Biochemist: Which surface of the target does this minibinder cover?

Structural biologist: A stretch of strand and its neighbouring loops and helices on cobyrinic acid ac-diamide synthase from Methylobacterium, possibly just one domain of the enzyme. Every structure and binding outcome here is computed, not measured.

Biochemist: The target sequence is MHVVVVASQKGGAGKTSLMRSLAVATHQAGHSTALLDTDPQGSLTSWWNRREDQQPALVRIEVADFEAGAERLAAAGIEFLFVDTPPSVRPELRSLLSHASLAIVPVRPSPDDLDAVGDTLALIEDAGCPFVFVLTQAKPRTRLQMQAVMALAKHGKLAPTIIHDRTDFPTAAISGRAVTEFEPETTAAREVKEVLEYVLTQLRKGASKAMARH

The starting binder is MAKKWKVKKVKTSDGTRVPAIVDEDGNVKLSKEDKGIENISMISPNKFIVQDTKGNILVYKAKDKELVAEK

The predicted pose of the binder on its target:
């Protein structure tokens, strides 16, 4: 089972939106997929309860019980578990990251978000977790976008596709949908699918390395 | 074609809609309204995750027209 954590120390980077968009796209690709909400009063559960479709599955597991709950989900045949990180709980995030197959770090193309990325990376590196950056909420064709690409590439792998600031994302969310369900032929939906392809490639490479070391 | 049980939203007595496991004929087999149920979601047709109010993750499958718990 692949455990994918979306992690950010900076609020408003689109963590929950990206995570649910990727999880829905993974399910649509034919993979058995679950979403984990570590706070049942959070926006993930509220969004999921608006869905007519009851896939991907939603579960709630307290972070202290994560290992046992994840084993239960793996035994049930879940291939991908997307974890929404708990708000403002640093020790719990480190614990989740220590079990993660990949951390996805959404970053806005702003100087403040770029300056803050180091704290997120420190947690991920301490947990020994592989990670990738995703630029989110970018305005098309801005100088800040180019500068963000160059800055992030110095620190780690960056998804080549950027998630732009698009009304498609909140519009789909009104009915408990992701853009790949709501309007699958839009540019927003294509961006999500391209990021997913990159994420799946990184997960496959990580799995091959782990098997080769045994 | 294989018979497919699904999770669908069904109308409650107070007019809200909640997830429920329904058989191929639309009969409700388990509802979020049932006592002790926190959430019902679907892994695939005929295979379900049920969380109780104690936080236990229960896996069920449709077998022989019954809802059977996996251990």

How do they meet?

Structural biologist: The binder's fourth strand runs along target residues Q54 to L58. Its first two strands reach the target's N49 to Q54, while its fifth and sixth cover target V59 to I61 and the helix bearing R72 and A76.

Biochemist: Does the binder variant K9R/S41D/E70A weaken or strengthen the association?

Structural biologist: It is predicted to weaken it greatly, leaving no reliable pose. In the parent sequence, K9 hydrogen-bonds to the backbone of target N49 and R51, and E70's backbone bonds to target R72. Binder S41 sits against target W48 and A57, bonding to the L58 backbone. Aspartate may be costly to bury there, though any of the changes could be responsible.

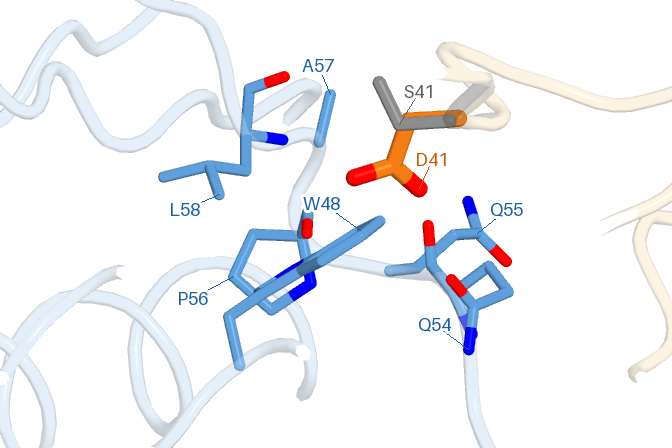
Binder S41D, laid onto the parent's pose, near target W48, A57 and L58, with the old side chain gray, the new one orange and target residues blue. Here and below, any dashes link polar atoms that lie close in one sampled model; a bond that most other predictions lack is treated as absent in the text.

Biochemist: Is I40L/S41A/L58I going to bind worse?

Structural biologist: Yes, far worse in the prediction, with no dependable placement. Binder I40 and L58 only graze the target. Alanine at 41 lacks the hydroxyl that bonds to the target's L58 backbone, a plausible but unisolated cause.

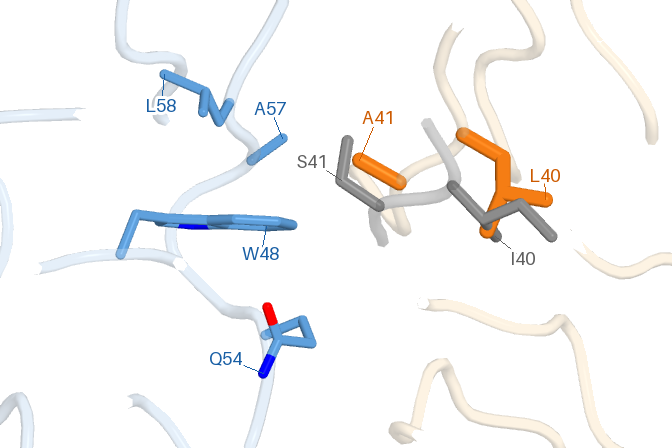
Binder S41A and I40L near target W48, Q54, A57 and L58.

Biochemist: Should I expect M42K/K47Y/L58R to boost binding?

Structural biologist: No, expect a steep decline and no credible complex. Binder M42 pairs backbone to backbone with target Q54 and rests on Q55. Binder K47 lies against target A76 and bonds to its backbone, a job tyrosine's rigid ring may do poorly.

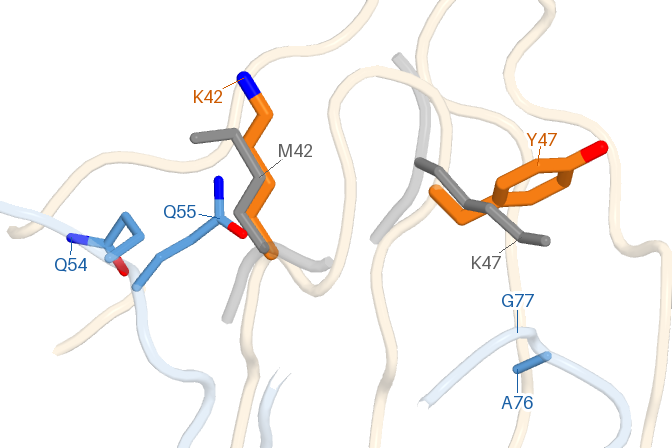
Binder M42K and K47Y near target Q54, Q55 and A76.

Biochemist: What is the expected outcome of N39E/I43A/K47R?

Structural biologist: Probably much diminished binding, and the pose is uncertain. Binder N39 bonds to the target's L58 backbone, and I43 leans on target I78. Glutamate cannot donate a hydrogen bond as asparagine does, alanine offers less hydrophobic surface, and arginine reshapes the group facing target A76.

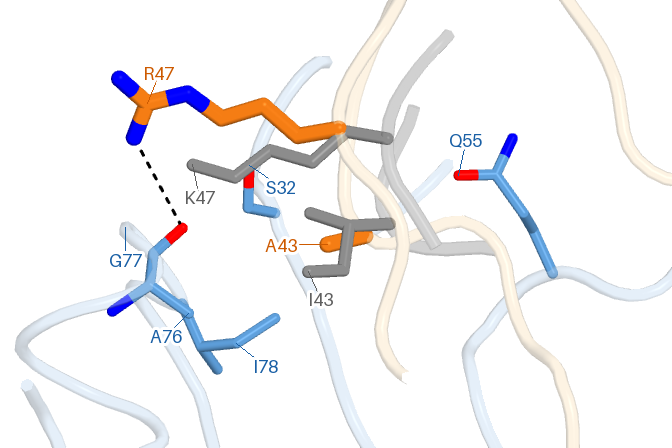
Binder I43A and K47R near target Q55, A76 and I78.

Biochemist: What's the verdict on K9T/N39T/M42S?

Structural biologist: Unfavourable, with weaker predicted binding. Binder S42 keeps methionine's contacts, but T9 loses the bonds to target N49 and R51, and T39 merely brushes target L58. Binder R17's salt bridge to target E52 also goes, as does packing on target V59. New contacts with target L73 and I78 apparently don't compensate.

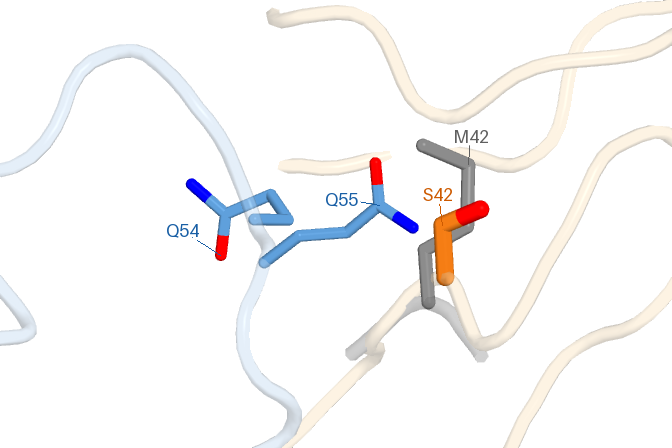
Binder M42S beside target Q54 and Q55.

Biochemist: Is I40D/M42E/E70K something I'd regret ordering?

Structural biologist: Probably; predicted binding gets much worse, without a trustworthy pose. Two acids enter the strand facing target Q54 and Q55, and the charge flips at binder 70, near target R72. The old contacts don't single out a culprit.

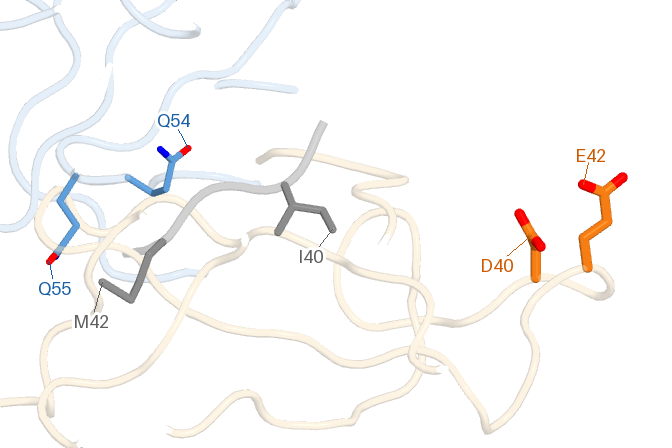
Binder M42E and I40D, laid onto the parent's pose, near target Q54 and Q55.

Biochemist: Does K35P/M42Q/S44R weaken or strengthen the association?

Structural biologist: It strengthens it in the model, and becomes the parent sequence. Binder Q42 keeps the pairing with target Q54 and the packing on Q55, where a polar amide seems a reasonable neighbour. Binder R44 skims target Q55 and A76, while P35, in a loop, makes no lasting contact. Binder P19 gains contact with target Q54, and I49 loses target V59. None of this clearly explains the gain.

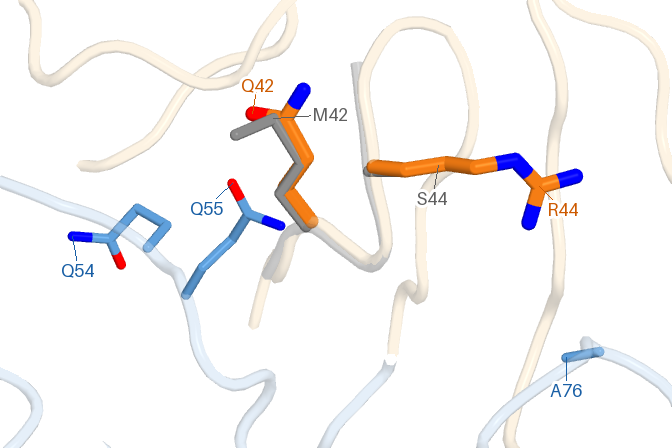
Binder M42Q and S44R near target Q54, Q55 and A76.

Biochemist: Is K9E/Q42N/V59I going to bind worse than that new parent?

Structural biologist: Yes, much worse by prediction, with no settled pose. Glutamate at binder 9 cannot donate lysine's hydrogen bonds and might repel target E52. The other changes shorten the side chain on target Q55 and enlarge the one on target A76.

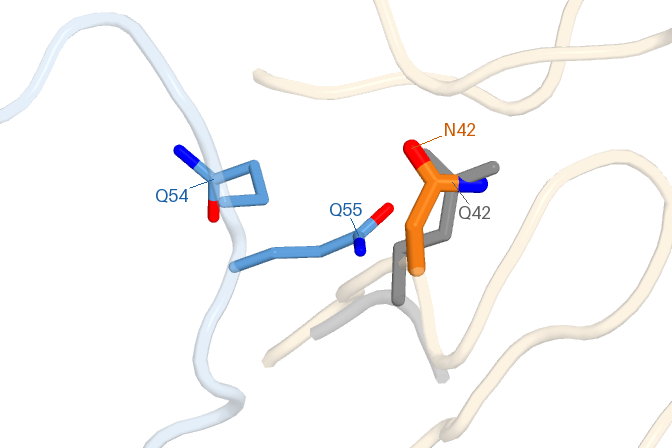
Binder Q42N beside target Q54 and Q55.

Biochemist: Should I expect A2S/V7A/A69L to boost binding?

Structural biologist: Yes, a boost is likely, and these changes join the parent sequence. Binder A7 touches target Q54 just as valine does, so a small side chain seems sufficient. Positions 2 and 69 make no persistent target contact before or after, and binder Q51 loses its packing on target V59. The contacts leave the improvement unexplained.

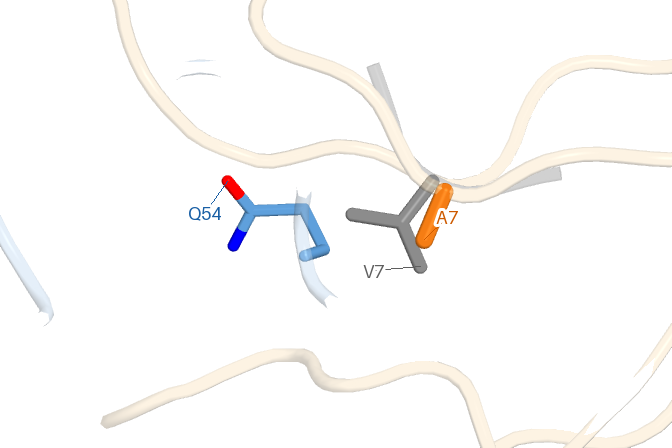
Binder V7A beside target Q54.

Biochemist: What is the expected outcome of K9H/P19V/K47Y?

Structural biologist: Probably sharply diminished binding; no convincing complex emerges. In this parent, K9 also rests on target E52, and P19 only grazes target Q54. Both lysines that bond to the target backbone become rings, which may lack their flexible reach.

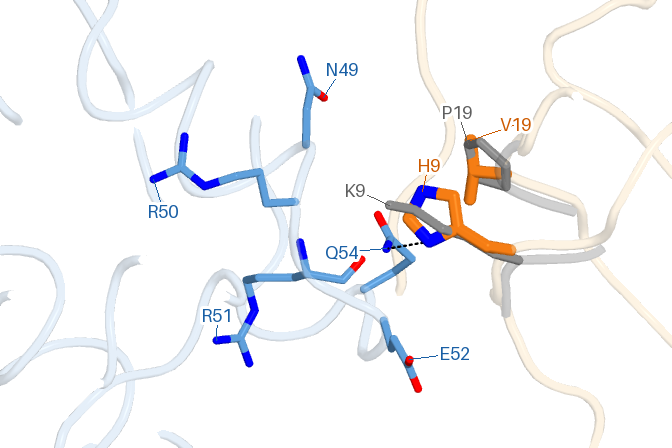
Binder K9H and P19V near target N49, R51, E52 and Q54.

Biochemist: What's the verdict on R17G/I43T/I57L?

Structural biologist: Unfavourable: modelled binding weakens. Glycine forfeits the salt bridge to target E52. Binder T43 still touches target I78, but its backbone bond moves from target Q55 to S32. Binder L57 adds target V59 and L73 to its packing on I61 and R72, yet loses the backbone bond to R72. The extra packing seems not to repay the lost polar contacts.

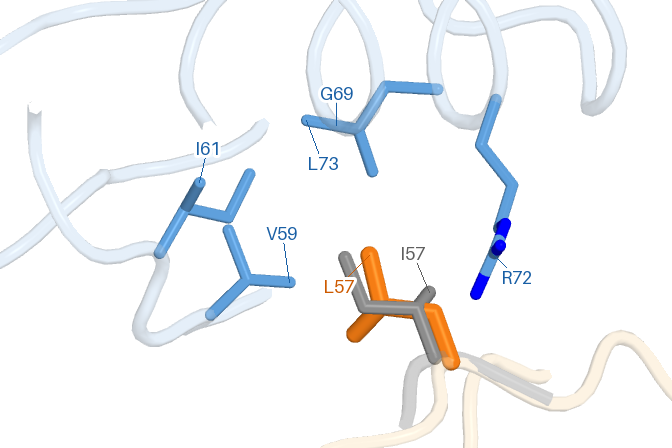
Binder I57L among target V59, I61, R72 and L73.

Biochemist: Would I regret ordering K9E/S41M/K47R?

Structural biologist: Probably; computed binding falls a long way, and the pose is unreliable. All three original residues hydrogen-bond to the target backbone. Methionine at binder 41 also brings bulk, without a hydroxyl, to the spot beside target W48 and A57.

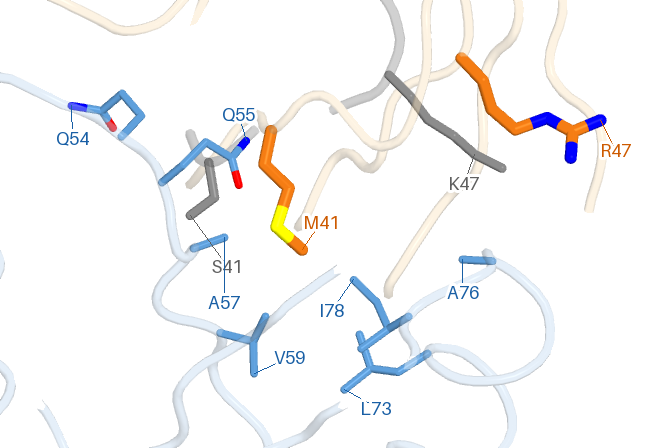
Binder S41M and K47R near target A57, V59, A76 and I78.

Biochemist: Does Q42E/K63V/K71Q weaken or strengthen the association?

Structural biologist: Neither, by prediction, so the parent sequence stays. Binder E42 keeps glutamine's contacts and adds a hydrogen bond to target Q55. Binder 63 remains out of steady contact, and Q71 just brushes target R72. Glutamate is thus tolerated at 42 here, which casts suspicion on its companions in I40D/M42E/E70K.

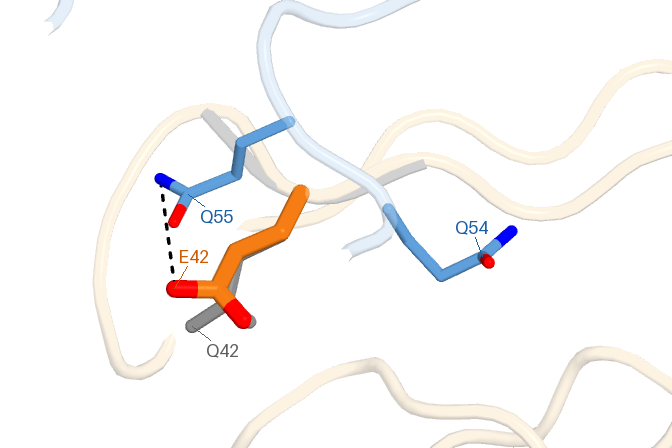
Binder Q42E beside target Q54 and Q55.

Biochemist: Is K9W/R17N/K47Y going to bind worse?

Structural biologist: Yes, the model has it worse. Binder W9 spreads over target W48, N49, E52 and Q54 and keeps the bond to R51, but not to N49. Binder N17 loses the salt bridge to target E52, Y47 leaves target A76, and N39 loses its bond to target L58. Despite new contacts from binder K8 and I57, broader coverage again seems a poor trade for specific polar bonds.

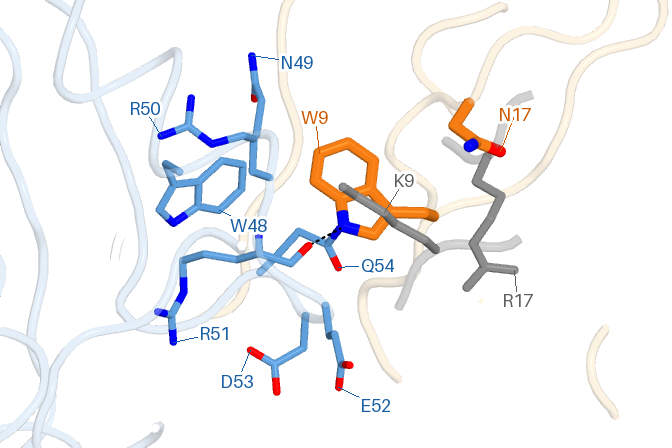
Binder K9W and R17N near target W48, N49, R51, E52 and Q54.

Biochemist: Should I expect Q42S/I43T/I57V to boost binding?

Structural biologist: No, expect a large decline, with no secure placement. The changes trim side chains resting on target Q55, I78, and I61 with R72, respectively. Serine at 42 and threonine at 43 each appear in earlier rounds that keep a pose, so the cause may be cumulative or involve the valine.

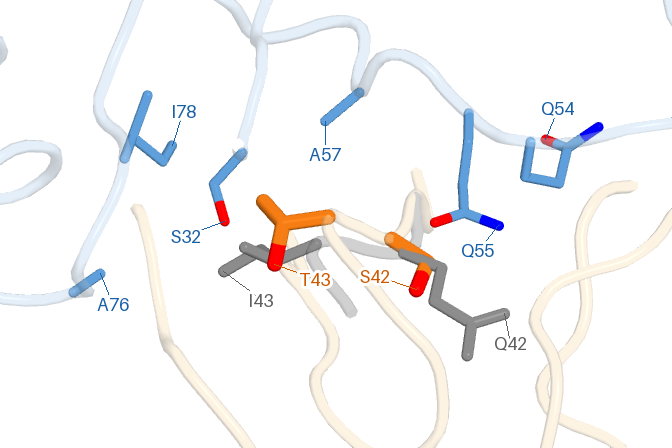
Binder I43T and Q42S near target Q54, Q55 and I78.

Biochemist: What is the expected outcome of I40T/I43M/I49Y?

Structural biologist: Probably far weaker binding, without a reliable pose. In the parent, I40's backbone bonds to target Q54, I43 covers target I78, and I49 again lies on target V59. Those hydrophobic patches may prefer compact branched side chains, though the changes could also disturb the binder's own sheet.

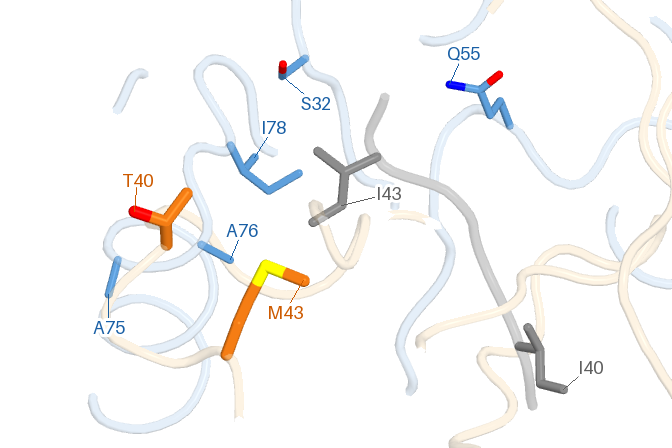
Binder I43M and I40T, laid onto the parent's pose, near target Q55, A76 and I78.

Biochemist: What's the verdict on A7E/N39Q/K47F?

Structural biologist: Very unfavourable for predicted binding, with no clear pose. Binder N39 touches target W48 and bonds to the L58 backbone, which a longer amide might overshoot. Phenylalanine cannot make lysine's bond to target A76, and glutamate puts a charge against target Q54.

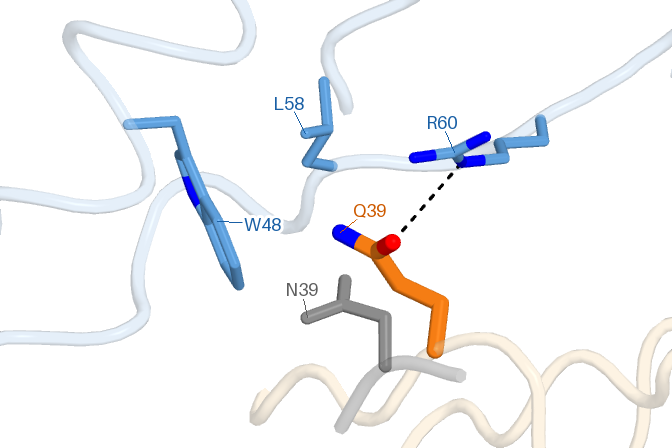
Binder N39Q near target W48, L58 and R60.

Biochemist: Which design comes out best overall?

Structural biologist: The one carrying K35P/M42Q/S44R and A2S/V7A/A69L, with a confidently modelled interface and better predicted binding than the start. Its sequence is MSKKWKAKKVKTSDGTRVPAIVDEDGNVKLSKEDPGIENISQIRPNKFIVQDTKGNILVYKAKDKELVLEK

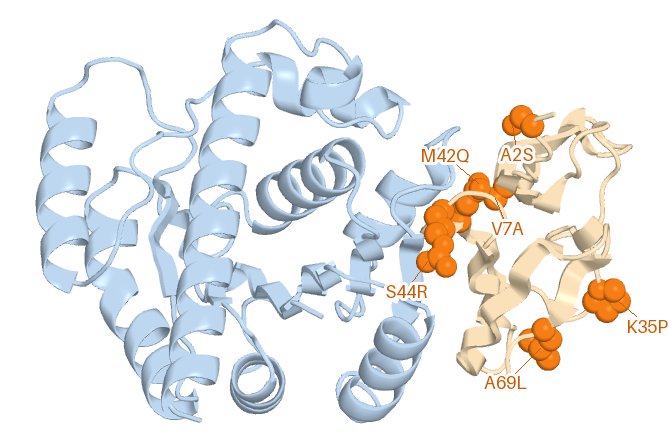
The whole final complex, with the target pale blue, the binder pale orange and side chains that differ from the start as orange spheres.

Biochemist: So what does this target want from a binder?

Structural biologist: The predictions favour a strand at binder 39 to 43 that follows target Q54 to L58, with short hydrogen-bonding side chains at N39 and S41. Position 42 pairs through its backbone and accommodates glutamine or glutamate. On the flanks, they favour long, positive side chains: K9 for the backbone of target N49 and R51, R17 for target E52, and K47 for the backbone of target A76. Binder Q51 adds a bond to the target's R60 backbone. Branched hydrophobic residues suit the rest, with binder I43 on target I78, I49 on target V59, I57 on target I61 and R72, and V59 on target A76.

They argue against replacing binder K9 or K47, even with arginine, altering S41 or the isoleucines at 40, 43 and 57, and trading polar bonds for extra packing. Because every round combines changes, these preferences are inferences, and both predicted gains leave the main hydrogen bonds and the salt bridge intact.